# Mutations at a nanobody's interface with a Bacillota sorting-domain protein

An aspartate, paired in the starting model with both a lysine and an arginine of the nanobody, marked the binding site on the target, a Por secretion system C-terminal sorting domain-containing protein from Bacillota. All structures and binding changes described here were computed, not measured.

Target sequence: MITAFSELNKEPAVEVTVNGMKMDITATPVAGTSIKTIEVLKDGASLKKVNYKSSYSYTANSAGVYTVKVTSSNKDVTTKEVTIE

Starting nanobody: QVQLQESGGGLVQAGGSLRLSCAASGTTFSLYNWGWYRQAPGKQREWVAGISSTGKTRYADFVKGRFTISRDNAKNTVFLQMNSLKPEDTAVYYCNRRSTGRGTYNDPWGKGTQVTVSS

The two are predicted to dock like this:
Amino acid sequence: MITAFSELNKEPAVEVTVNGMKMDITATPVAGTSIKTIEVLKDGASLKKVNYKSSYSYTANSAGVYTVKVTSSNKDVTTKEVTIE
Amino acid sequence: QVQLQESGGGLVQAGGSLRLSCAASGTTFSLYNWGWYRQAPGKQREWVAGISSTGKTRYADFVKGRFTISRDNAKNTVFLQMNSLKPEDTAVYYCNRRSTGRGTYNDPWGKGTQVTVSS
């Protein structure tokens, strides 16, 4: 049992729920920070970037692997790959 | 499929320095966070350092300012500058994509690069 713990990762938590071509993105900031951007990308190309939102719904035009990139106010970043079938 | 090639390890005396490199392919390197990990014989692989796509760096407590992670997006490469090396830093060092501090993207690990620090 660890009795004291060094600070763990402080990147925002990201949940993505996929229904068909739609991805519902929810970002939970770490205390003392806020969500600066949510960005959806495919093949390295930015498809959509929204500012100052902790949730966003994106509807894809095509099947494939997308990346959701969430940037916190303290510049931490969480990325998550999302497959659209 | 992400492919990773670590290099730059070797045998060095305590107090010495090494610079590790990790070339990545099969992904859009600049998009992701990257991390260095290490594994000594009989121990679990442990996180050493991370660098985000925005350039923010974080380090495990045992680093204590001795290591610096950096990245070169044009070369699809992440680096670990290791100074003031100690015998306890002896391990195989690996790079991988870093998700949210919840581990990696389950990408295959590379072969790693052996770092051996003698007293």

Numbering ran sequentially along each chain rather than following an antibody scheme. The aspartate, D76, lay in a target strand running from K75 to E81. The nanobody's CDR2 met the K75 end, while CDR1 and CDR3 reached toward E81 and the surrounding surface. Each candidate was made from, and compared with, the incumbent, the best design up to that point. Mutations refer to the binder, and their contact partners to the target.

## S52Y/S99T

S52 in CDR2 rested against target V77, and S99 in CDR3 grazed T79. Together, S52Y/S99T shifted predicted binding very favorably, and this candidate became the incumbent. The pose moved: Y52 lay across E11, D76 and V77 and hydrogen-bonded to E11, while T99 made no lasting contact. Tyrosine probably supplied reach and surface that serine lacked, although the two mutations were not separated.

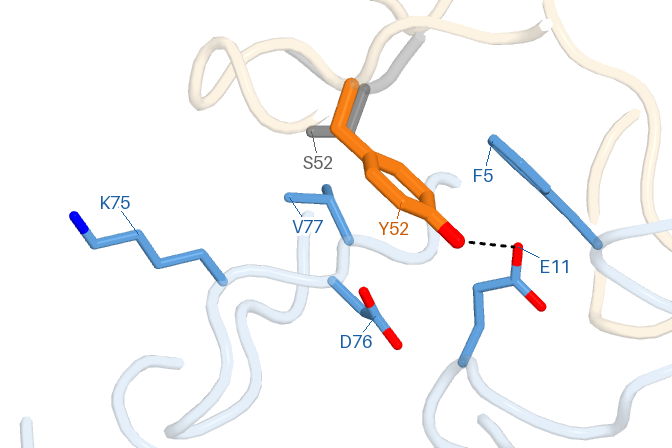
S52Y beside target E11, D76 and V77, with the old side chain in gray, the new one in orange and target residues in blue. The close-ups each come from a single predicted structure, whose polar contacts are dashed; some don't hold up in repeat predictions, and the text doesn't count them.

## Y52D/R98K

Y52 bridged target E11, D76 and V77, while R98 in CDR3 touched F5 and formed a salt bridge with E11. With Y52D/R98K introduced, binding was predicted to weaken greatly. No reliable pose emerged. Aspartate may have been repelled by E11 and D76, but the shorter lysine could also have contributed.

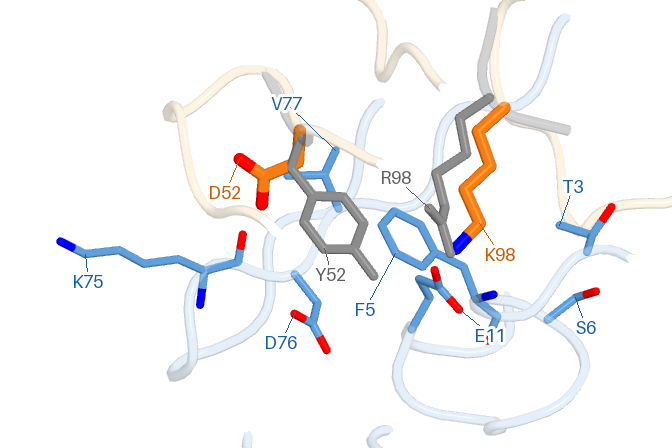
Y52D/R98K laid onto the earlier pose, near target F5, E11, D76 and V77.

## Y52L

Y52L replaced the ring that covered target E11, D76 and V77 with an aliphatic side chain. Predicted binding placed it far below the incumbent. L52 touched only D76, and the hydrogen bond to E11 was gone. Hydrophobicity alone apparently could not serve this acidic patch.

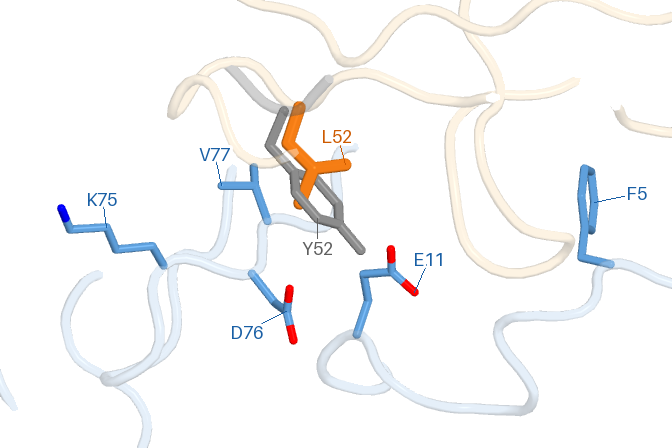
Y52L beside target E11, D76 and V77.

## G103P

G103 in CDR3 only brushed target T79 and K80. Placed in the incumbent, G103P left predicted binding about where it was and was not retained. P103 had no persistent contact, suggesting that this peripheral position could accept a more rigid backbone.

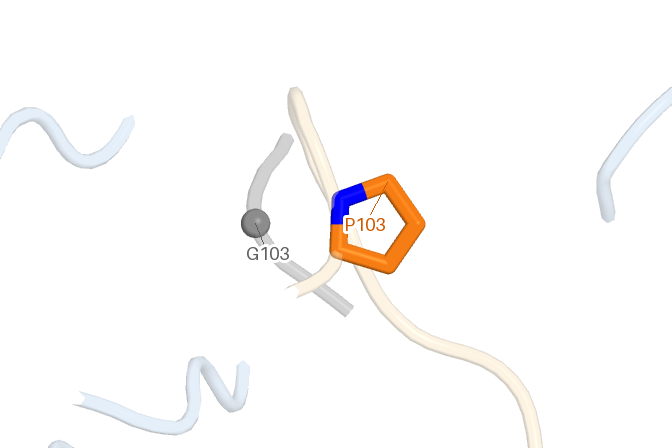
G103P with the old binder laid onto the new pose and no target residue close enough to draw.

## T100E

T100 in CDR3 made marginal contact with target F5 and E11. On introduction of T100E, binding was expected to stay about the same, and the incumbent stood. E100 formed a backbone-to-backbone hydrogen bond with T79 but brought its negative charge near E11, while binder Y32 lost its hydrogen bond to E81. These effects may have cancelled.

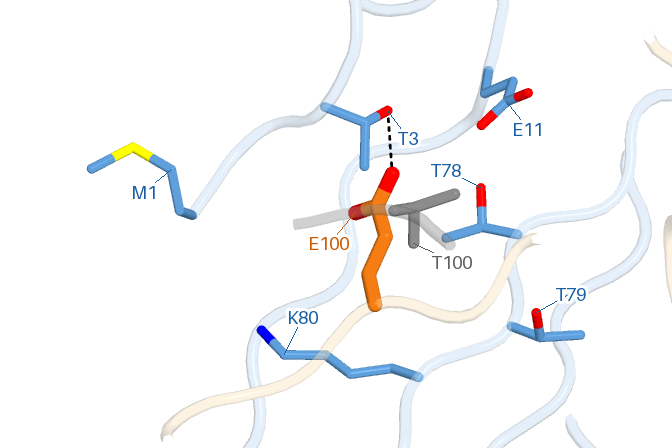
T100E near target E11, T78 and T79, with the old binder laid onto the new pose.

## R58K

R58 in CDR2 leaned on target K10 and formed a salt bridge with D76. The prediction put R58K roughly level with the incumbent, which was kept. K58 preserved the salt bridge without the K10 contact, so the charge pairing seemed to be the more important interaction.

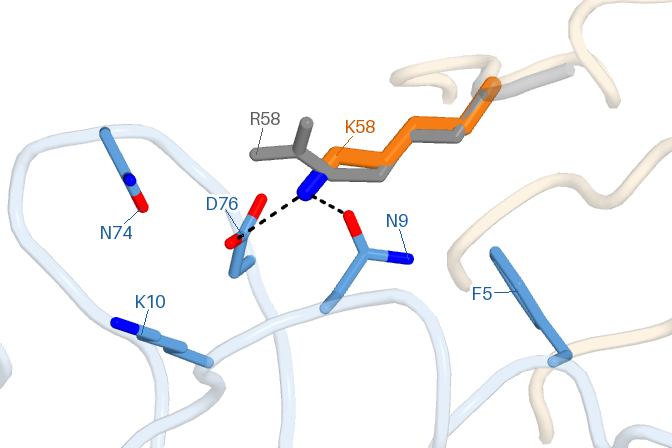
R58K beside target K10 and D76.

## S30I/Y52L

S30 in CDR1 had no regular partner, whereas Y52 engaged target E11, D76 and V77. S30I/Y52L shifted predicted binding sharply for the worse. The complex could not be modelled with confidence. Y52L alone had already been very costly, so isoleucine evidently offered no rescue, though its own effect remained unknown.

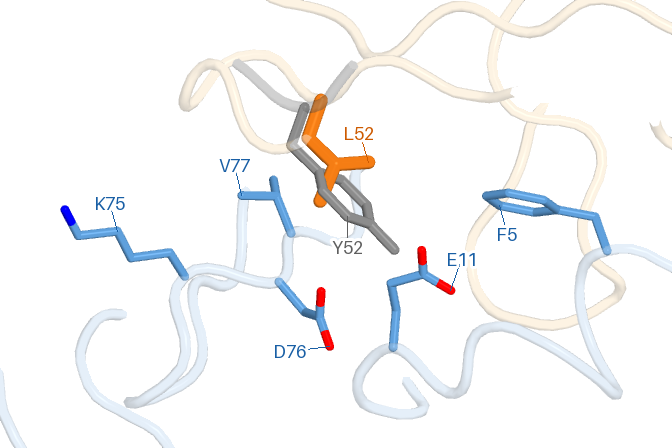
Y52L beside target E11, D76 and V77.

## K56W

K56 in CDR2 hydrogen-bonded to the backbone of target N74, lay along K75 and formed a salt bridge with D76. With K56W in the binder, predicted binding weakened severely. There was no dependable pose to inspect. A bulky, neutral indole could not reproduce the salt bridge and may have fitted poorly at this polar end of the strand.

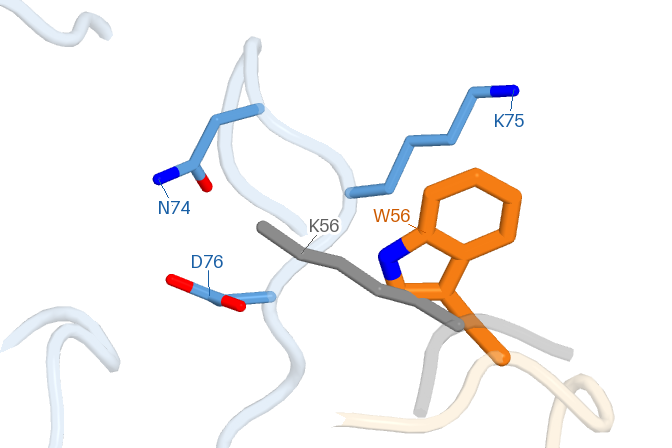
K56W beside target N74, K75 and D76.

## R58N

R58N exchanged the arginine that touched target K10 and paired with D76 for a short amide. Its computed binding fell below the incumbent's. N58 held no stable contact. Since lysine had been tolerated, the position appeared to need a long, positively charged side chain that could reach D76.

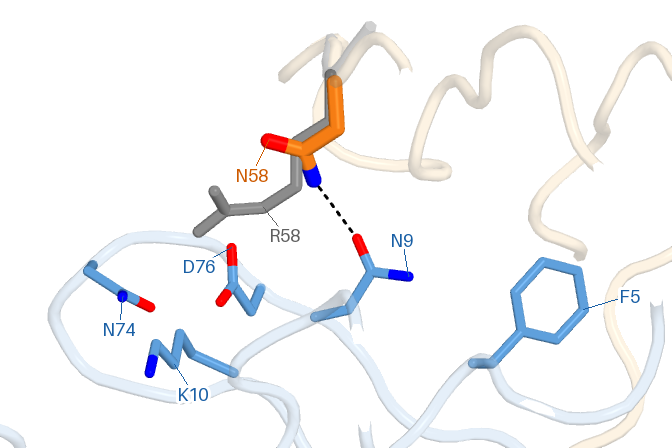
R58N beside target K10 and D76.

## Y32E/N33F

In CDR1, Y32 hydrogen-bonded to target T67 and E81 and packed against T67 and T79, while N33 bonded to the V77 backbone. Y32E/N33F shifted predicted binding very unfavorably, leaving the pose uncertain. Glutamate would have brought like charge toward E81, and the phenylalanine side chain could form no conventional hydrogen bond. Either might have been responsible.

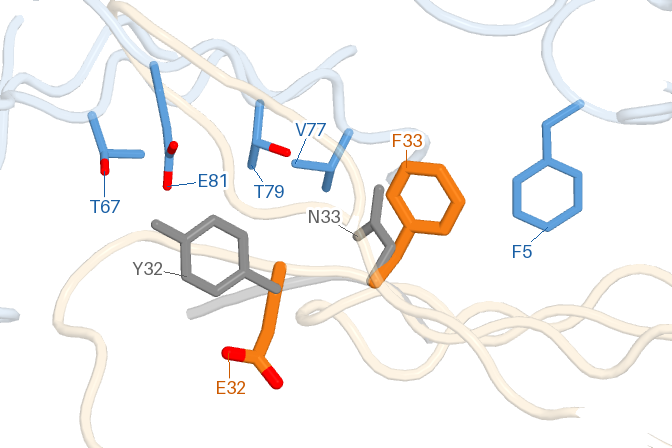
Y32E/N33F laid onto the earlier pose, near target T67, V77, T79 and E81.

## Y52K/S53Q

Y52 spanned target E11, D76 and V77, and its neighbor S53 skimmed K69 and V77. When Y52K/S53Q was introduced, binding was expected to be much weaker. No convincing pose was obtained. Positive charge near the acidic residues apparently did not make up for the ring, although the larger glutamine may also have interfered.

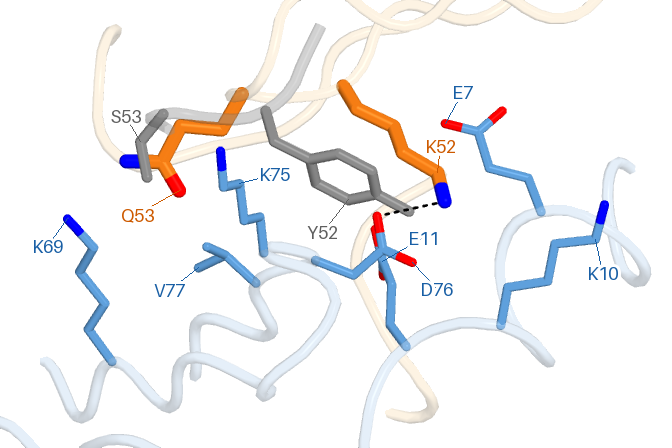
Y52K/S53Q near target E11, K69, D76 and V77.

## I51V/Y52V

I51 in CDR2 made no sustained contact, while Y52 met target E11, D76 and V77. Modelled binding ranked I51V/Y52V below the incumbent. V51 likewise lacked a partner, and V52 touched D76 and V77 but not E11. Losing E11 was a plausible cause, but the contacts did not explain why this pair fared less poorly than Y52L.

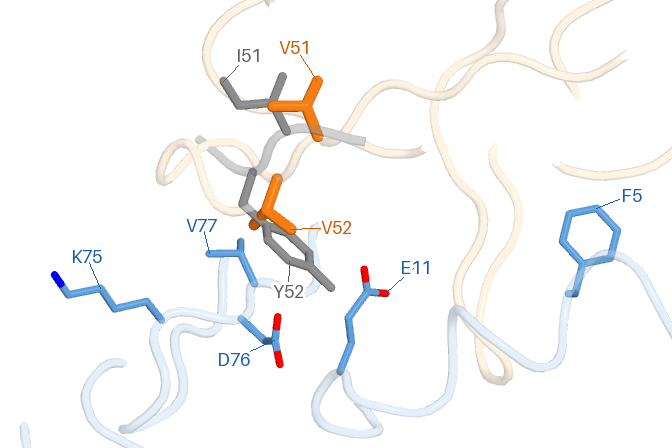
I51V/Y52V near target E11, D76 and V77.

## T100G

T100G removed the CDR3 side chain that grazed target F5 and E11. It shifted predicted binding favorably and was carried into the new incumbent. G100 itself only brushed E11, V77 and T78, but the pose changed. Binder T99 gained a backbone-to-backbone hydrogen bond with T79, and N33 packed against V77, while R102 left A13 and R58 came near the like charge of K10. Glycine's small size and flexibility may have let the loop settle against the strand.

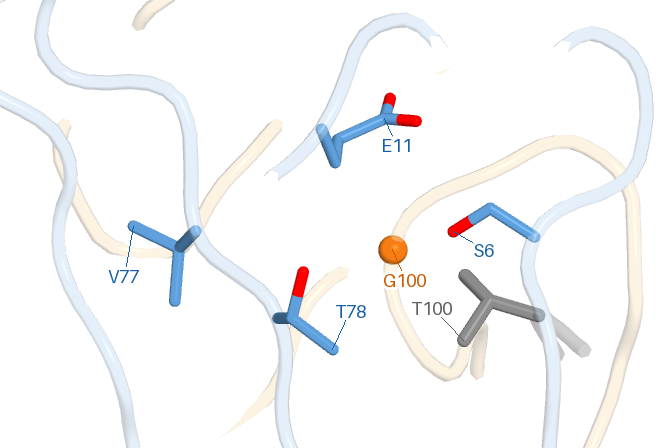
T100G near target E11, V77 and T78, with the old binder laid onto the new pose.

## R98N

R98 formed a salt bridge from CDR3 to target E11. With R98N introduced, binding was predicted to weaken. N98 made only a glancing contact with T79, probably lacking both the length and the charge to engage E11.

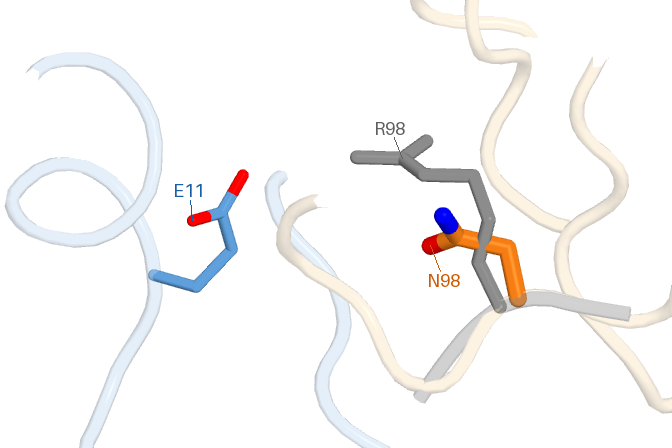
R98N beside target E11.

## T54W/K56Q

T54 in CDR2 hydrogen-bonded to the backbone of target K75 and touched K75 and V77. K56 bonded to the N74 backbone, lay against K75 and D76, and paired with the D76 charge. Predicted binding put T54W/K56Q far beneath the incumbent. The pose was unresolved. Crowding by tryptophan and loss of the salt bridge were both plausible, the latter shared with K56W.

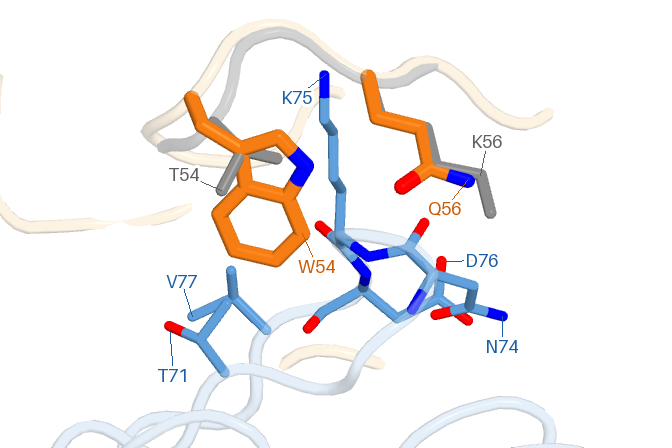
T54W/K56Q laid onto the earlier pose, near target N74, K75, D76 and V77.

## Y52P

Y52P put a compact ring in place of the tyrosine that contacted target E11, D76 and V77. In the incumbent, it shifted predicted binding unfavorably. P52 retained only V77, much like the original serine, presumably because it was too short to span the patch.

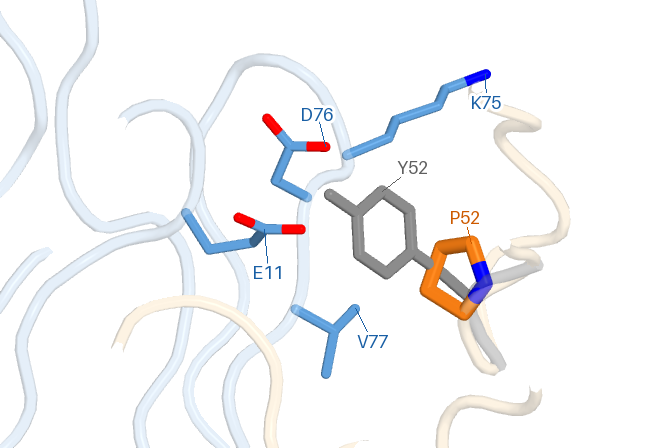
Y52P beside target E11, D76 and V77.

## L31I

L31 in CDR1 packed against target L41, T67 and K69. With L31I introduced, binding was expected to improve, and the candidate became the incumbent. I31 kept L41 and T67 but released K69. The contacts did not account for the gain, though branching nearer the backbone might have suited this surface.

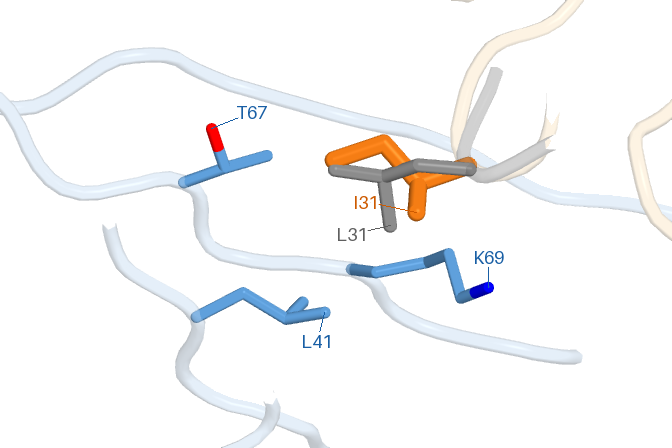
L31I beside target L41, T67 and K69.

## Y52W

Y52W enlarged the aromatic side chain that lay over target E11, D76 and V77 and hydrogen-bonded to E11. The prediction placed it below the incumbent. W52 still covered these residues, but its hydrogen bond went to the V77 backbone instead, and binder N33 no longer packed against V77. Aromatic surface thus seemed insufficient without tyrosine's shape and its hydroxyl directed at E11.

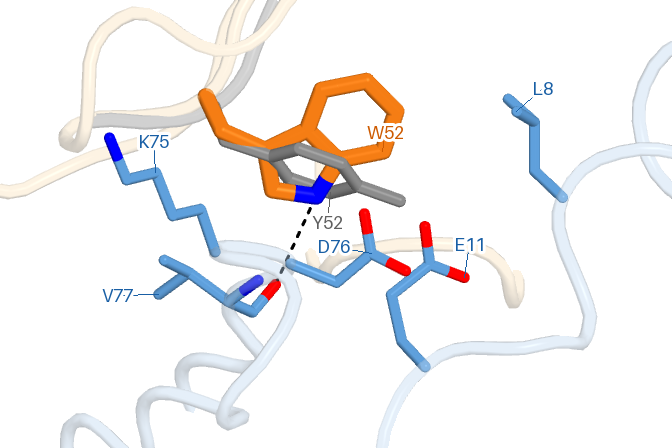
Y52W beside target E11, D76 and V77.

## Y59H

Y59 in CDR2 had no consistent contact with the target. Y59H left predicted binding essentially unchanged and was not adopted. H59 also made none, as suited a position outside the interface.

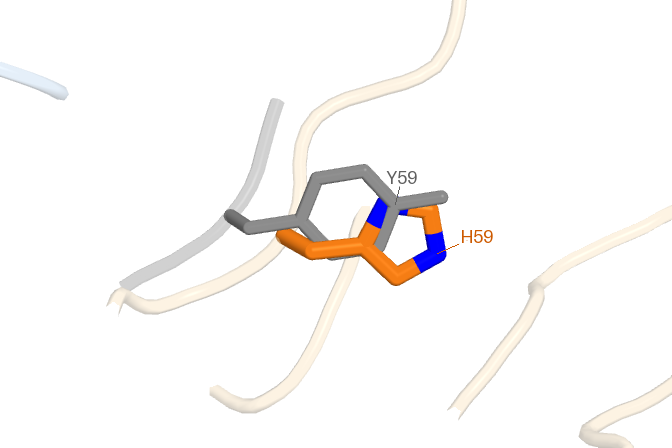
Y59H, with no target residue close enough to draw.

## The resulting design

The best design carried L31I/S52Y/S99T/T100G. Its interface was modelled with confidence, and its predicted binding was far better than that of the starting nanobody.

Final nanobody: QVQLQESGGGLVQAGGSLRLSCAASGTTFSIYNWGWYRQAPGKQREWVAGIYSTGKTRYADFVKGRFTISRDNAKNTVFLQMNSLKPEDTAVYYCNRRTGGRGTYNDPWGKGTQVTVSS

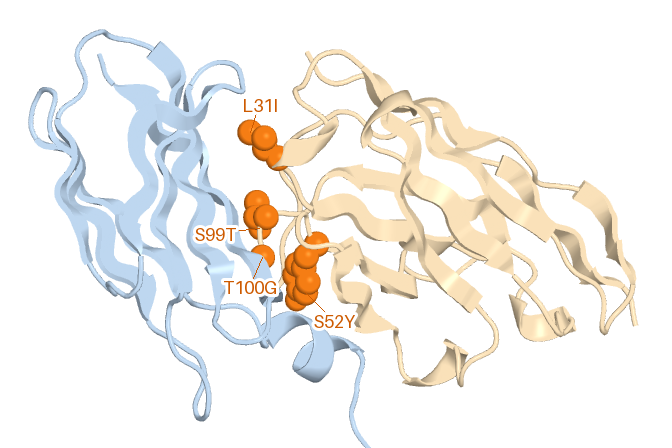
The whole final complex, with the target in pale blue, the binder in pale orange and side chains differing from the start as orange spheres.

## What the predictions favored

The predictions favored a binder that met the target's acidic residues with long basic side chains: K56 and arginine or lysine at 58 for D76, and R98 for E11. Binder R97 paired similarly with E81 but was never varied. Tyrosine was preferred at binder position 52, where it covered D76 and V77 and hydrogen-bonded to E11. No candidate with another residue there matched it, whether aliphatic, charged or a larger aromatic.

Along the target strand, the favored model used hydrogen bonds to the backbone from binder N33, T54, T99 and Y105, with Y32 linking target T67 and E81. The individual importance of these residues was not isolated. Glycine was favored at position 100, and isoleucine over leucine at 31, against target L41 and T67. Positions 59 and 103 tolerated the mutations tried without benefit.

The changes to avoid, by these predictions, were replacing Y52, neutralizing positions 56, 58 or 98, and pairs of mutations that put bulky or acidic side chains in place of the polar contacts at 32/33 or 54/56.